This site asks a binder to cover a largely nonpolar helical surface while satisfying the polar groups in and around it. The target, a cyclodeaminase/cyclohydrolase domain-containing protein from unclassified Chloroflexota, presents Val86, Met87, Met107 and Leu111 alongside Tyr83, Tyr90 and the positively charged Arg91 and Arg94. All structures here are models, and the effects on binding are computed estimates that no experiment has tested.

Target sequence: MYIEKSVAEFLDRLASSNPTPGGGSGAALGGALAASLISMVCNLTIGKKGYEAVQEAMSNLLIRSEALRKELPQLLEADMRVYGKVMETYRLPRKTAEEKQAQQEAMQDALKEASRVPLTIAERCGQLVELALPAAEMGNQWAVSDAGVAAFLAEASMHAALLNVYINLASITDKGFVDETLTHIQTITEGKGELKEQVVTIVREKIGG

Starting binder: SENEKDFERLYELAKEMFFAGQRGNLKSFVDAFKEFSDVEDRYAKRNGGEDISQEEIDRIFDEAQEEINK

Computed backbone of the complex, before any changes:
Amino acid sequence: MYIEKSVAEFLDRLASSNPTPGGGSGAALGGALAASLISMVCNLTIGKKGYEAVQEAMSNLLIRSEALRKELPQLLEADMRVYGKVMETYRLPRKTAEEKQAQQEAMQDALKEASRVPLTIAERCGQLVELALPAAEMGNQWAVSDAGVAAFLAEASMHAALLNVYINLASITDKGFVDETLTHIQTITEGKGELKEQVVTIVREKIGG
Amino acid sequence: SENEKDFERLYELAKEMFFAGQRGNLKSFVDAFKEFSDVEDRYAKRNGGEDISQEEIDRIFDEAQEEINK
Repeated sequence: MYIEKSVAEFLDRLASSNPTPGGGSGAALGGALAASLISMVCNLTIGKKGYEAVQEAMSNLLIRSEALRKELPQLLEADMRVYGKVMETYRLPRKTAEEKQAQQEAMQDALKEASRVPLTIAERCGQLVELALPAAEMGNQWAVSDAGVAAFLAEASMHAALLNVYINLASITDKGFVDETLTHIQTITEGKGELKEQVVTIVREKIGG
Repeated sequence: SENEKDFERLYELAKEMFFAGQRGNLKSFVDAFKEFSDVEDRYAKRNGGEDISQEEIDRIFDEAQEEINK
């Protein structure tokens, strides 16, 4: 599993001519980094003198960021597994018209399933943009820039994951599925750019101060 | 020959499919598969409606997969 190798090893493979890991792995890992930074802010704030009023909020935020930090590497691996299912459809028999139709249907089903994983990654990264705001507002001032870094990474990773969704949608013929997915993307992304900018503004004000 | 050219093209397309698939570029995978199917149909039409056997197709895929996994 890529998440069990060193960072150097992962980067060497990503930079090579090997087909895997692909660029889509960056979205899940970028999200995991964002979650890690939010958890760091929480851990530097919980139990710290002067932050008594935010202890419950930081504890709740930590629970959410830790769940996402653990989930996003699993989604990276899940993305690779659904991918293998797509690869299997090309080996199905296709001699008769009935067999060709069955293979096409199996491929379409596998493509739909494959698109759900990067969509989930995008949704989780969108949640991380949301979590960066309380981290910046209430978190340990010494770590406020880490909340800003998390916001940048989460928003970029959200959009990066969506590129893989769009690639998969290009080959899906079920218009209802495509329309529903596009609507879901709108819900995921709505307001997130503005929210990220709000976080950055807070961070810059606290740094400059 | 034209039949030999078809087998060479099928092998190259299979390699494109495996590479695109492993990288998560499913559009390129589907596009290559469509062309693979077109080459199969062209071969069958030229050879009296006789399709390339599934055994030969499986061999092409196995060889292409082995090459990409090197």

The binder has 70 residues, so any higher number belongs to the target, and all mutations are in the binder. At the start, its second helix lays Leu26, Phe29, Val30 and Phe33 on the nonpolar surface, while Glu40 pairs with Arg94. Its first helix reaches the target's Pro19 loop, and its third meets Tyr90 and Arg91.

## Trial 1: Positions 26 and 33

Leu26Ile with Phe33Leu scores below the starting design. Leu26 had packed against Val86, Leu111 and Asn168, and Phe33 against Tyr90, Arg94, Gln103 and Met107. The variant has no reliable pose, perhaps because reshaping one anchor and shrinking another leaves too little grip.

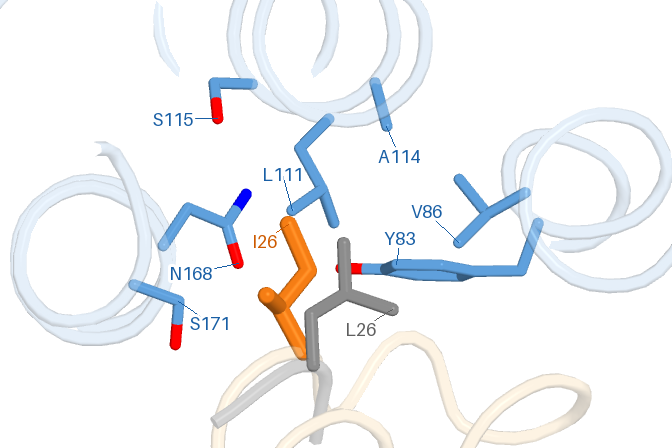
Leu26Ile near target Val86, Leu111 and Asn168, with the old side chain gray, the new one orange and target residues blue. Only one of the repeated predictions is pictured each time, with dashes for its possible hydrogen bonds; a bond that most other predictions lack is treated as absent in the text.

## Trial 2: Positions 26, 28, 29 and 33

Leu26Ile, Ser28Gly, Phe29Tyr and Phe33Leu together are predicted to improve binding. Tyr29 keeps the phenylalanine's packing on Val86, Met87 and Tyr90, reaches Met107, and adds hydrogen bonds to Thr89 and the nearby target backbone. Ile26 moves to Tyr83 and Met87, while Leu33 retains only Tyr90.

Only Ser28Gly and Phe29Tyr separate this variant from trial 1. Position 28 makes no lasting contact, so the new hydroxyl is the likelier explanation. All four mutations carry forward.

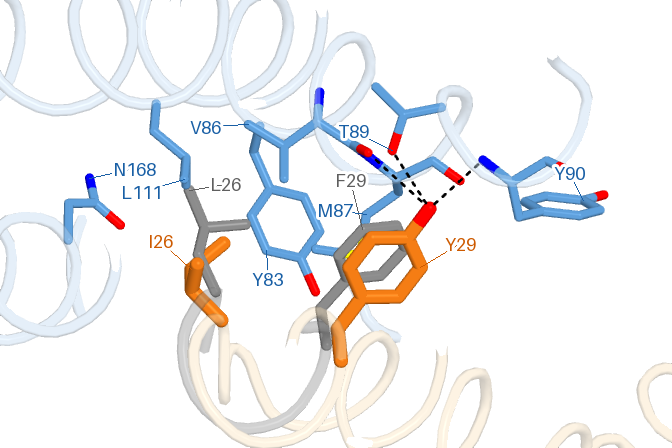
Phe29Tyr and Leu26Ile with target Tyr83, Val86, Met87, Thr89 and Tyr90.

## Trial 3: Positions 21, 24, 33 and 61

Gly21Phe, Gly24Trp, Leu33Tyr and Phe61Arg score far below the best design so far, and no dependable pose emerges. Both glycines had lain by Tyr83, with Gly21 hydrogen bonding through its backbone, so large rings may not fit there. Leu33 and Phe61 had packed on Tyr90, and an arginine at 61 could also repel Arg94.

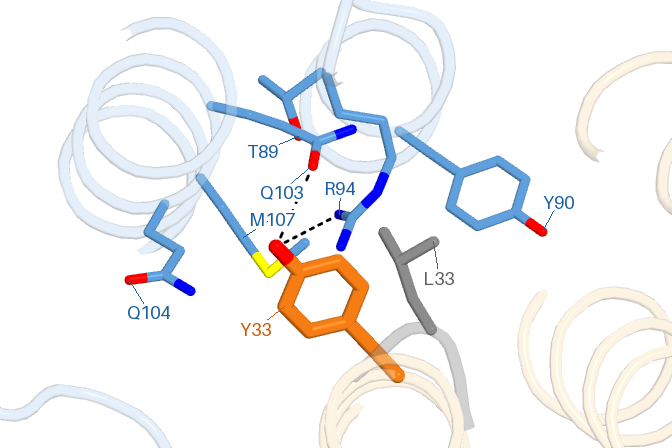
Leu33Tyr with target Tyr90, Arg94, Gln103 and Met107.

## Trial 4: Positions 37, 42 and 61

With Ser37Asn, Arg42Glu and Phe61Tyr, the design scores above the best so far. Ser37 had only grazed Arg94 and Lys100, whereas the longer asparagine packs on Arg94 and hydrogen bonds to Gln103. Binder Asp41 also gains a salt bridge to Arg94. Tyr61 stays on Tyr90, and Glu42 makes no steady contact, although its charge may suit this basic region. The three mutations are kept, with their separate contributions unresolved.

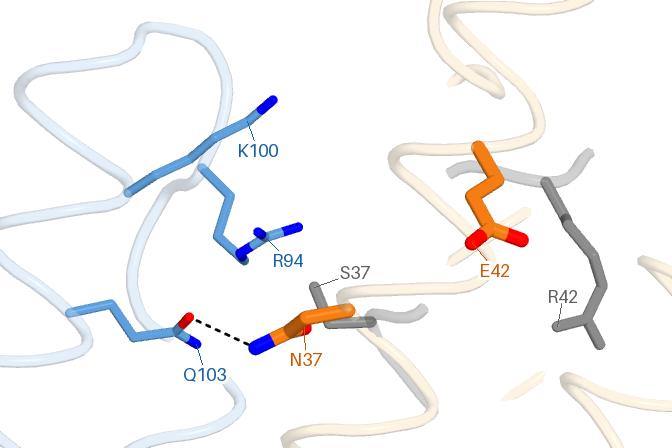
Ser37Asn and Arg42Glu, shown with target Arg94, Lys100 and Gln103.

## Trial 5: Positions 22, 37 and 61

Gln22Glu, Asn37Gln and Tyr61Phe are predicted to impair binding severely, leaving the pose uncertain. Gln22 had merely brushed the target's Pro19 loop, and Tyr61 had rested on Tyr90. Glutamine's extra carbon at 37 might carry the amide past Gln103, but this combination cannot establish that.

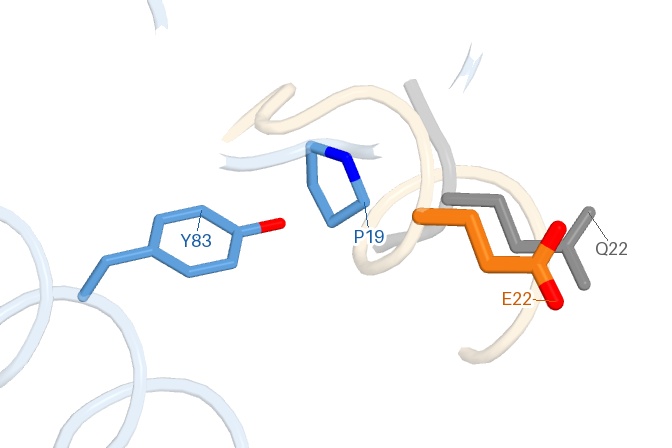
Gln22Glu near target Pro19 and Tyr83, with the variant laid onto the earlier design's pose.

## Trial 6: Positions 22, 33, 37 and 40

The set Gln22His, Leu33Arg, Asn37Asp and Glu40Gly scores far below the best design so far. Arg33 replaces nonpolar packing with a positive charge beside Arg94, a probable source of repulsion. Asp37 gains a salt bridge to Arg94 but gives up Gln103, while Gly40 loses the glutamate's bridge. His22 packs on target Pro19, Thr20 and Met87, and the binder shifts, breaking the Gly21–Tyr83 and Tyr29–Thr89 hydrogen bonds.

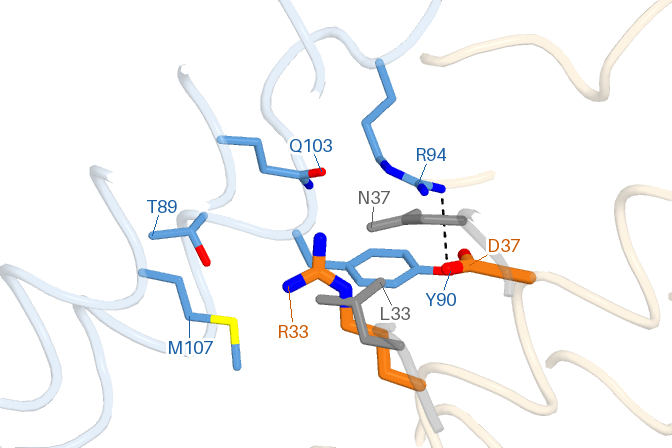
Leu33Arg and Asn37Asp with target Tyr90, Arg94, Gln103 and Met107.

## Trial 7: Positions 17 and 24

A large drop in predicted binding follows Met17Trp and Gly24Tyr. Trp17 packs on Tyr90 as methionine did, and Tyr24 extends from the binder's loop to Tyr83 and Asn164. However, Ile26 leaves Met87, and Val30 leaves Leu111 and Ser171. The added bulk seems to disturb the second helix's fit.

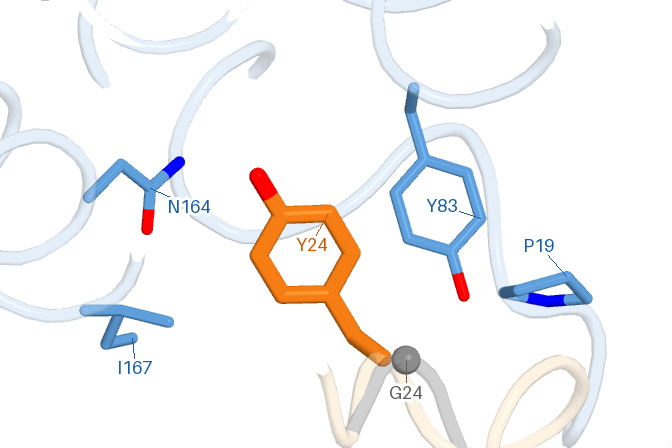
Gly24Tyr with target Pro19, Tyr83, Asn164 and Ile167.

## Trial 8: Positions 18, 22, 41 and 51

Phe18Leu, Gln22Leu, Asp41Ser and Asp51Glu score far below the best design so far, and the model cannot place the binder reliably. Phe18 had packed on Tyr90, and Asp41 had bridged Arg94 and Lys100, which neutral serine cannot do as an ion pair. These losses seem more important than changes at 22 and 51, which had only skimmed the target.

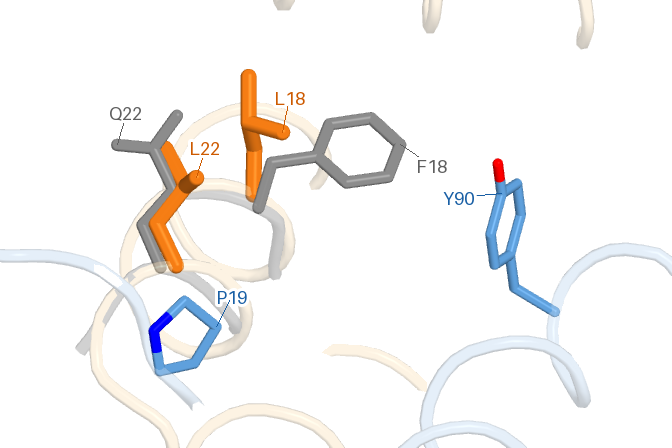
Gln22Leu and Phe18Leu near target Pro19 and Tyr90, with the variant laid onto the earlier design's pose.

## Trial 9: Positions 18, 29, 37 and 61

Combining Phe18Leu, Tyr29Phe, Asn37Gln and Tyr61Phe is predicted to impair binding greatly, with no trustworthy pose. Phe29 lacks the hydroxyl for bonding to Thr89, and all three other changes alter residues that touched Tyr90 or Gln103. The Asn37Gln and Tyr61Phe pair also appeared in trial 5, which makes it suspect.

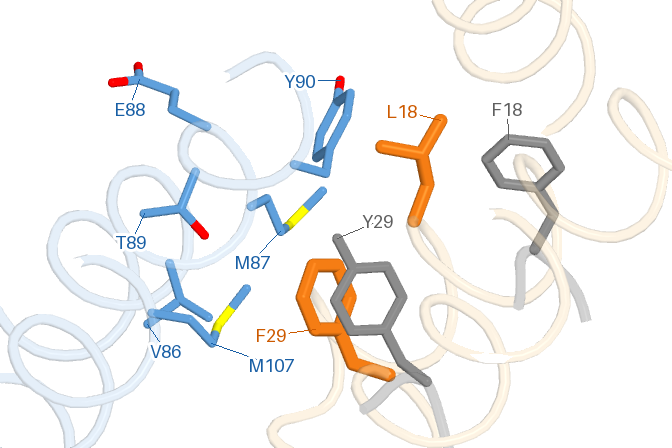
Tyr29Phe and Phe18Leu with target Val86, Met87, Thr89 and Tyr90.

## Trial 10: Positions 18, 29 and 61

Phe18Tyr, Tyr29Met and Tyr61Phe also score far below the best design so far. Met29 still packs on Val86, Met87 and Tyr90 but loses the bond to Thr89. In a shifted pose, Tyr18 trades Tyr90 for Met87 and a hydrogen bond to Arg91, and Phe61 spreads onto those same two residues. These gains apparently cannot repay the losses, which include Gly21–Tyr83 and Asn37–Gln103.

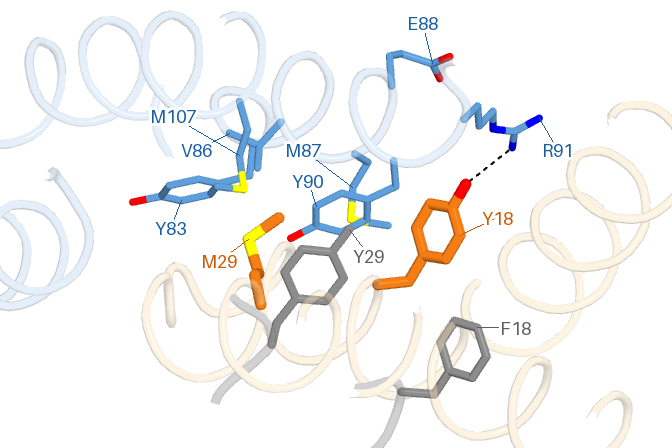
Tyr29Met and Phe18Tyr with target Val86, Met87, Tyr90 and Arg91.

## Trial 11: Positions 18 and 27

Phe18Trp and Lys27Glu are predicted to impair binding sharply. The larger ring at 18 reaches Met87 as well as Tyr90, while Glu27 loses lysine's faint contact with Ala170 and Ser171. The binder moves, separating Gly21 from Tyr83 and Ile26 from Met87. Tryptophan may act as a wedge, though the charge reversal could also contribute.

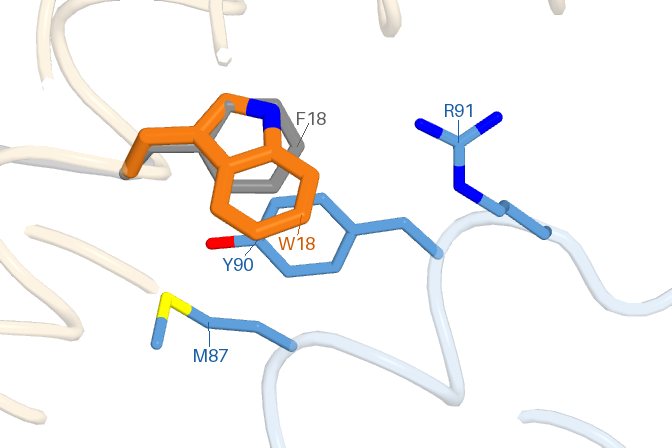
Phe18Trp with target Met87, Tyr90 and Arg91, with the old binder laid onto the new pose.

## Trial 12: Positions 22 and 41

The Gln22Met and Asp41Glu variant scores below the best design so far. Met22 turns a glancing contact into packing on target Pro19, Thr20 and Met87, but the pose shifts and Ile26 loses Tyr83 and Met87. Glu41 keeps aspartate's charge yet holds neither Arg94 nor Lys100, suggesting that placement matters as well as charge.

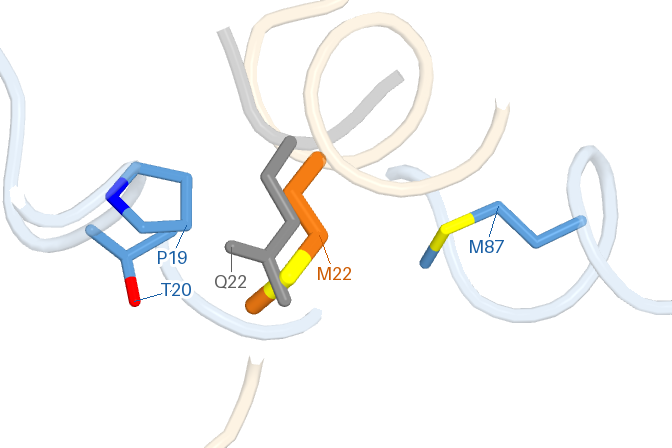
Gln22Met with target Pro19, Thr20 and Met87, with the old binder laid onto the new pose.

## Trial 13: Positions 18, 26 and 29

Phe18Leu, Ile26Val and Tyr29Phe are predicted to impair binding. Leu18 still meets Tyr90, and the shorter Val26 keeps Tyr83 but misses Met87. Phe29 preserves all of tyrosine's packing and none of its hydrogen bonds. This supports a role for the hydroxyl without isolating it, and new salt bridges from binder Asp51 and Asp58 evidently do not compensate.

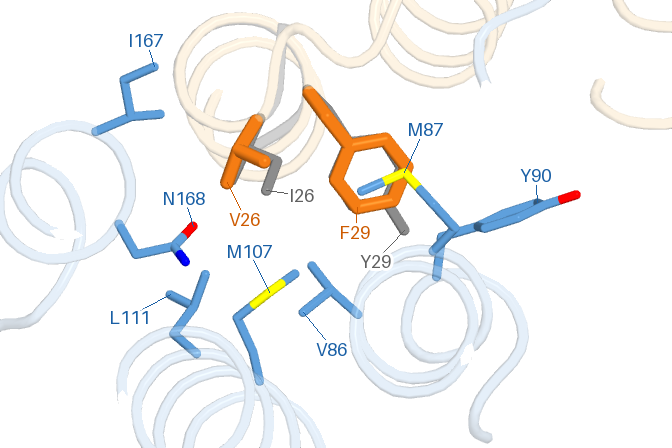
Tyr29Phe and Ile26Val with target Val86, Met87, Tyr90 and Met107.

## Trial 14: Positions 17 and 29

Met17Ile with Tyr29Ile scores far below the best design so far. Ile17 moves from Tyr90 to Met87, and Ile29 touches only Tyr83 and Val86 as the binder shifts. Short, branched and nonpolar, isoleucine probably cannot replace either the reach of the tyrosine ring or its polar tip.

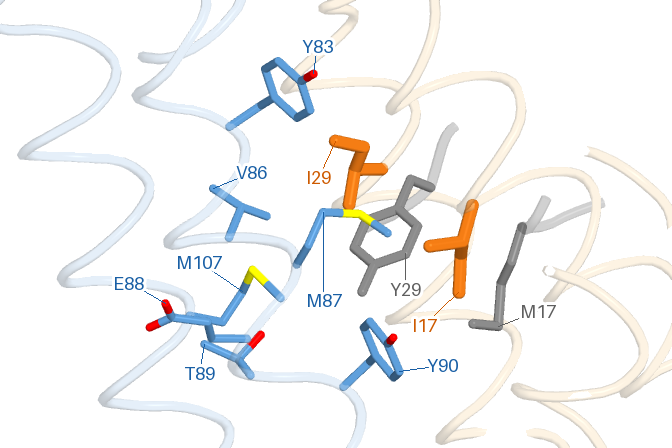
Met17Ile and Tyr29Ile with target Tyr83, Val86, Met87, Thr89 and Tyr90.

## Trial 15: Positions 23 and 62

Arg23Gln and Asp62Glu are predicted to improve binding, and both are retained. Neither position steadily touches the target before or after, so contacts do not explain the gain. Less positive charge or a more stable third helix are possibilities.

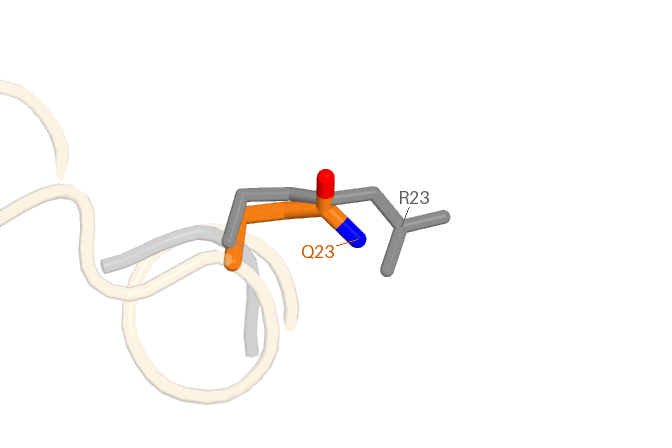
Arg23Gln, with no target residue close enough to be drawn.

## Trial 16: Positions 18, 40, 41 and 51

Phe18Tyr, Glu40Ser, Asp41Asn and Asp51Phe score far below the best design so far and yield no convincing pose. Glu40 and Asp41 had formed salt bridges to Arg94, Asp41 also to Lys100, and Asp51 had lain near Lys95 and Lys100. Removing three acids from this basic edge is a plausible cause, alongside the altered ring facing Tyr90.

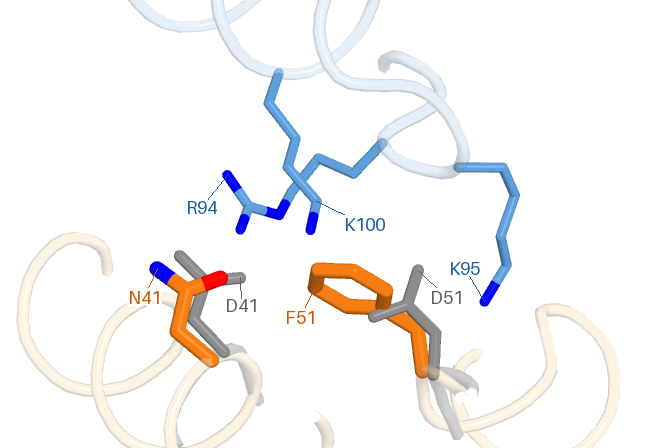
Asp51Phe and Asp41Asn near target Arg94, Lys95 and Lys100, with the variant laid onto the earlier design's pose.

## The resulting design

The best design overall comes from trial 15. It combines the mutations of trials 2, 4 and 15, scores far above the start and has a confidently modeled interface.

Final binder: SENEKDFERLYELAKEMFFAGQQGNIKGYVDALKEFNDVEDEYAKRNGGEDISQEEIDRIYEEAQEEINK

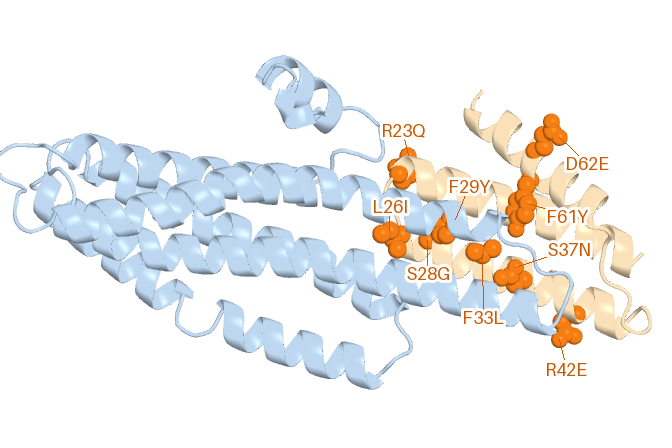
The whole final complex, with the target pale blue, the binder pale orange and side chains that differ from the start as orange spheres.

## What this target wants

The predictions favor a tyrosine at binder position 29, packing on Val86, Met87, Tyr90 and Met107 while hydrogen bonding to Thr89 and the target backbone. Around it they favor nonpolar side chains of moderate size: Ile26 on Tyr83 and Met87, Val30 on Met107 and Leu111, and Leu33 on Tyr90. Binder Met17, Phe18 and Tyr61 complete the packing on Tyr90.

At the basic edge, the models prefer Asn37 for hydrogen bonds to Arg94 and Gln103, with Glu40 and Asp41 supplying salt bridges. Near Tyr83 they prefer glycines at 21 and 24, with the Gly21 backbone hydrogen bond intact.

The predictions argue against bulky rings at those glycines, positive charge beside Arg94, neutralizing the acids and losing the Tyr29 hydroxyl. Extra packing on the target's Pro19 loop is also unrewarded when it comes with Ile26 leaving Met87. Because every trial combines mutations, these preferences are firmer as a pattern than for any single residue.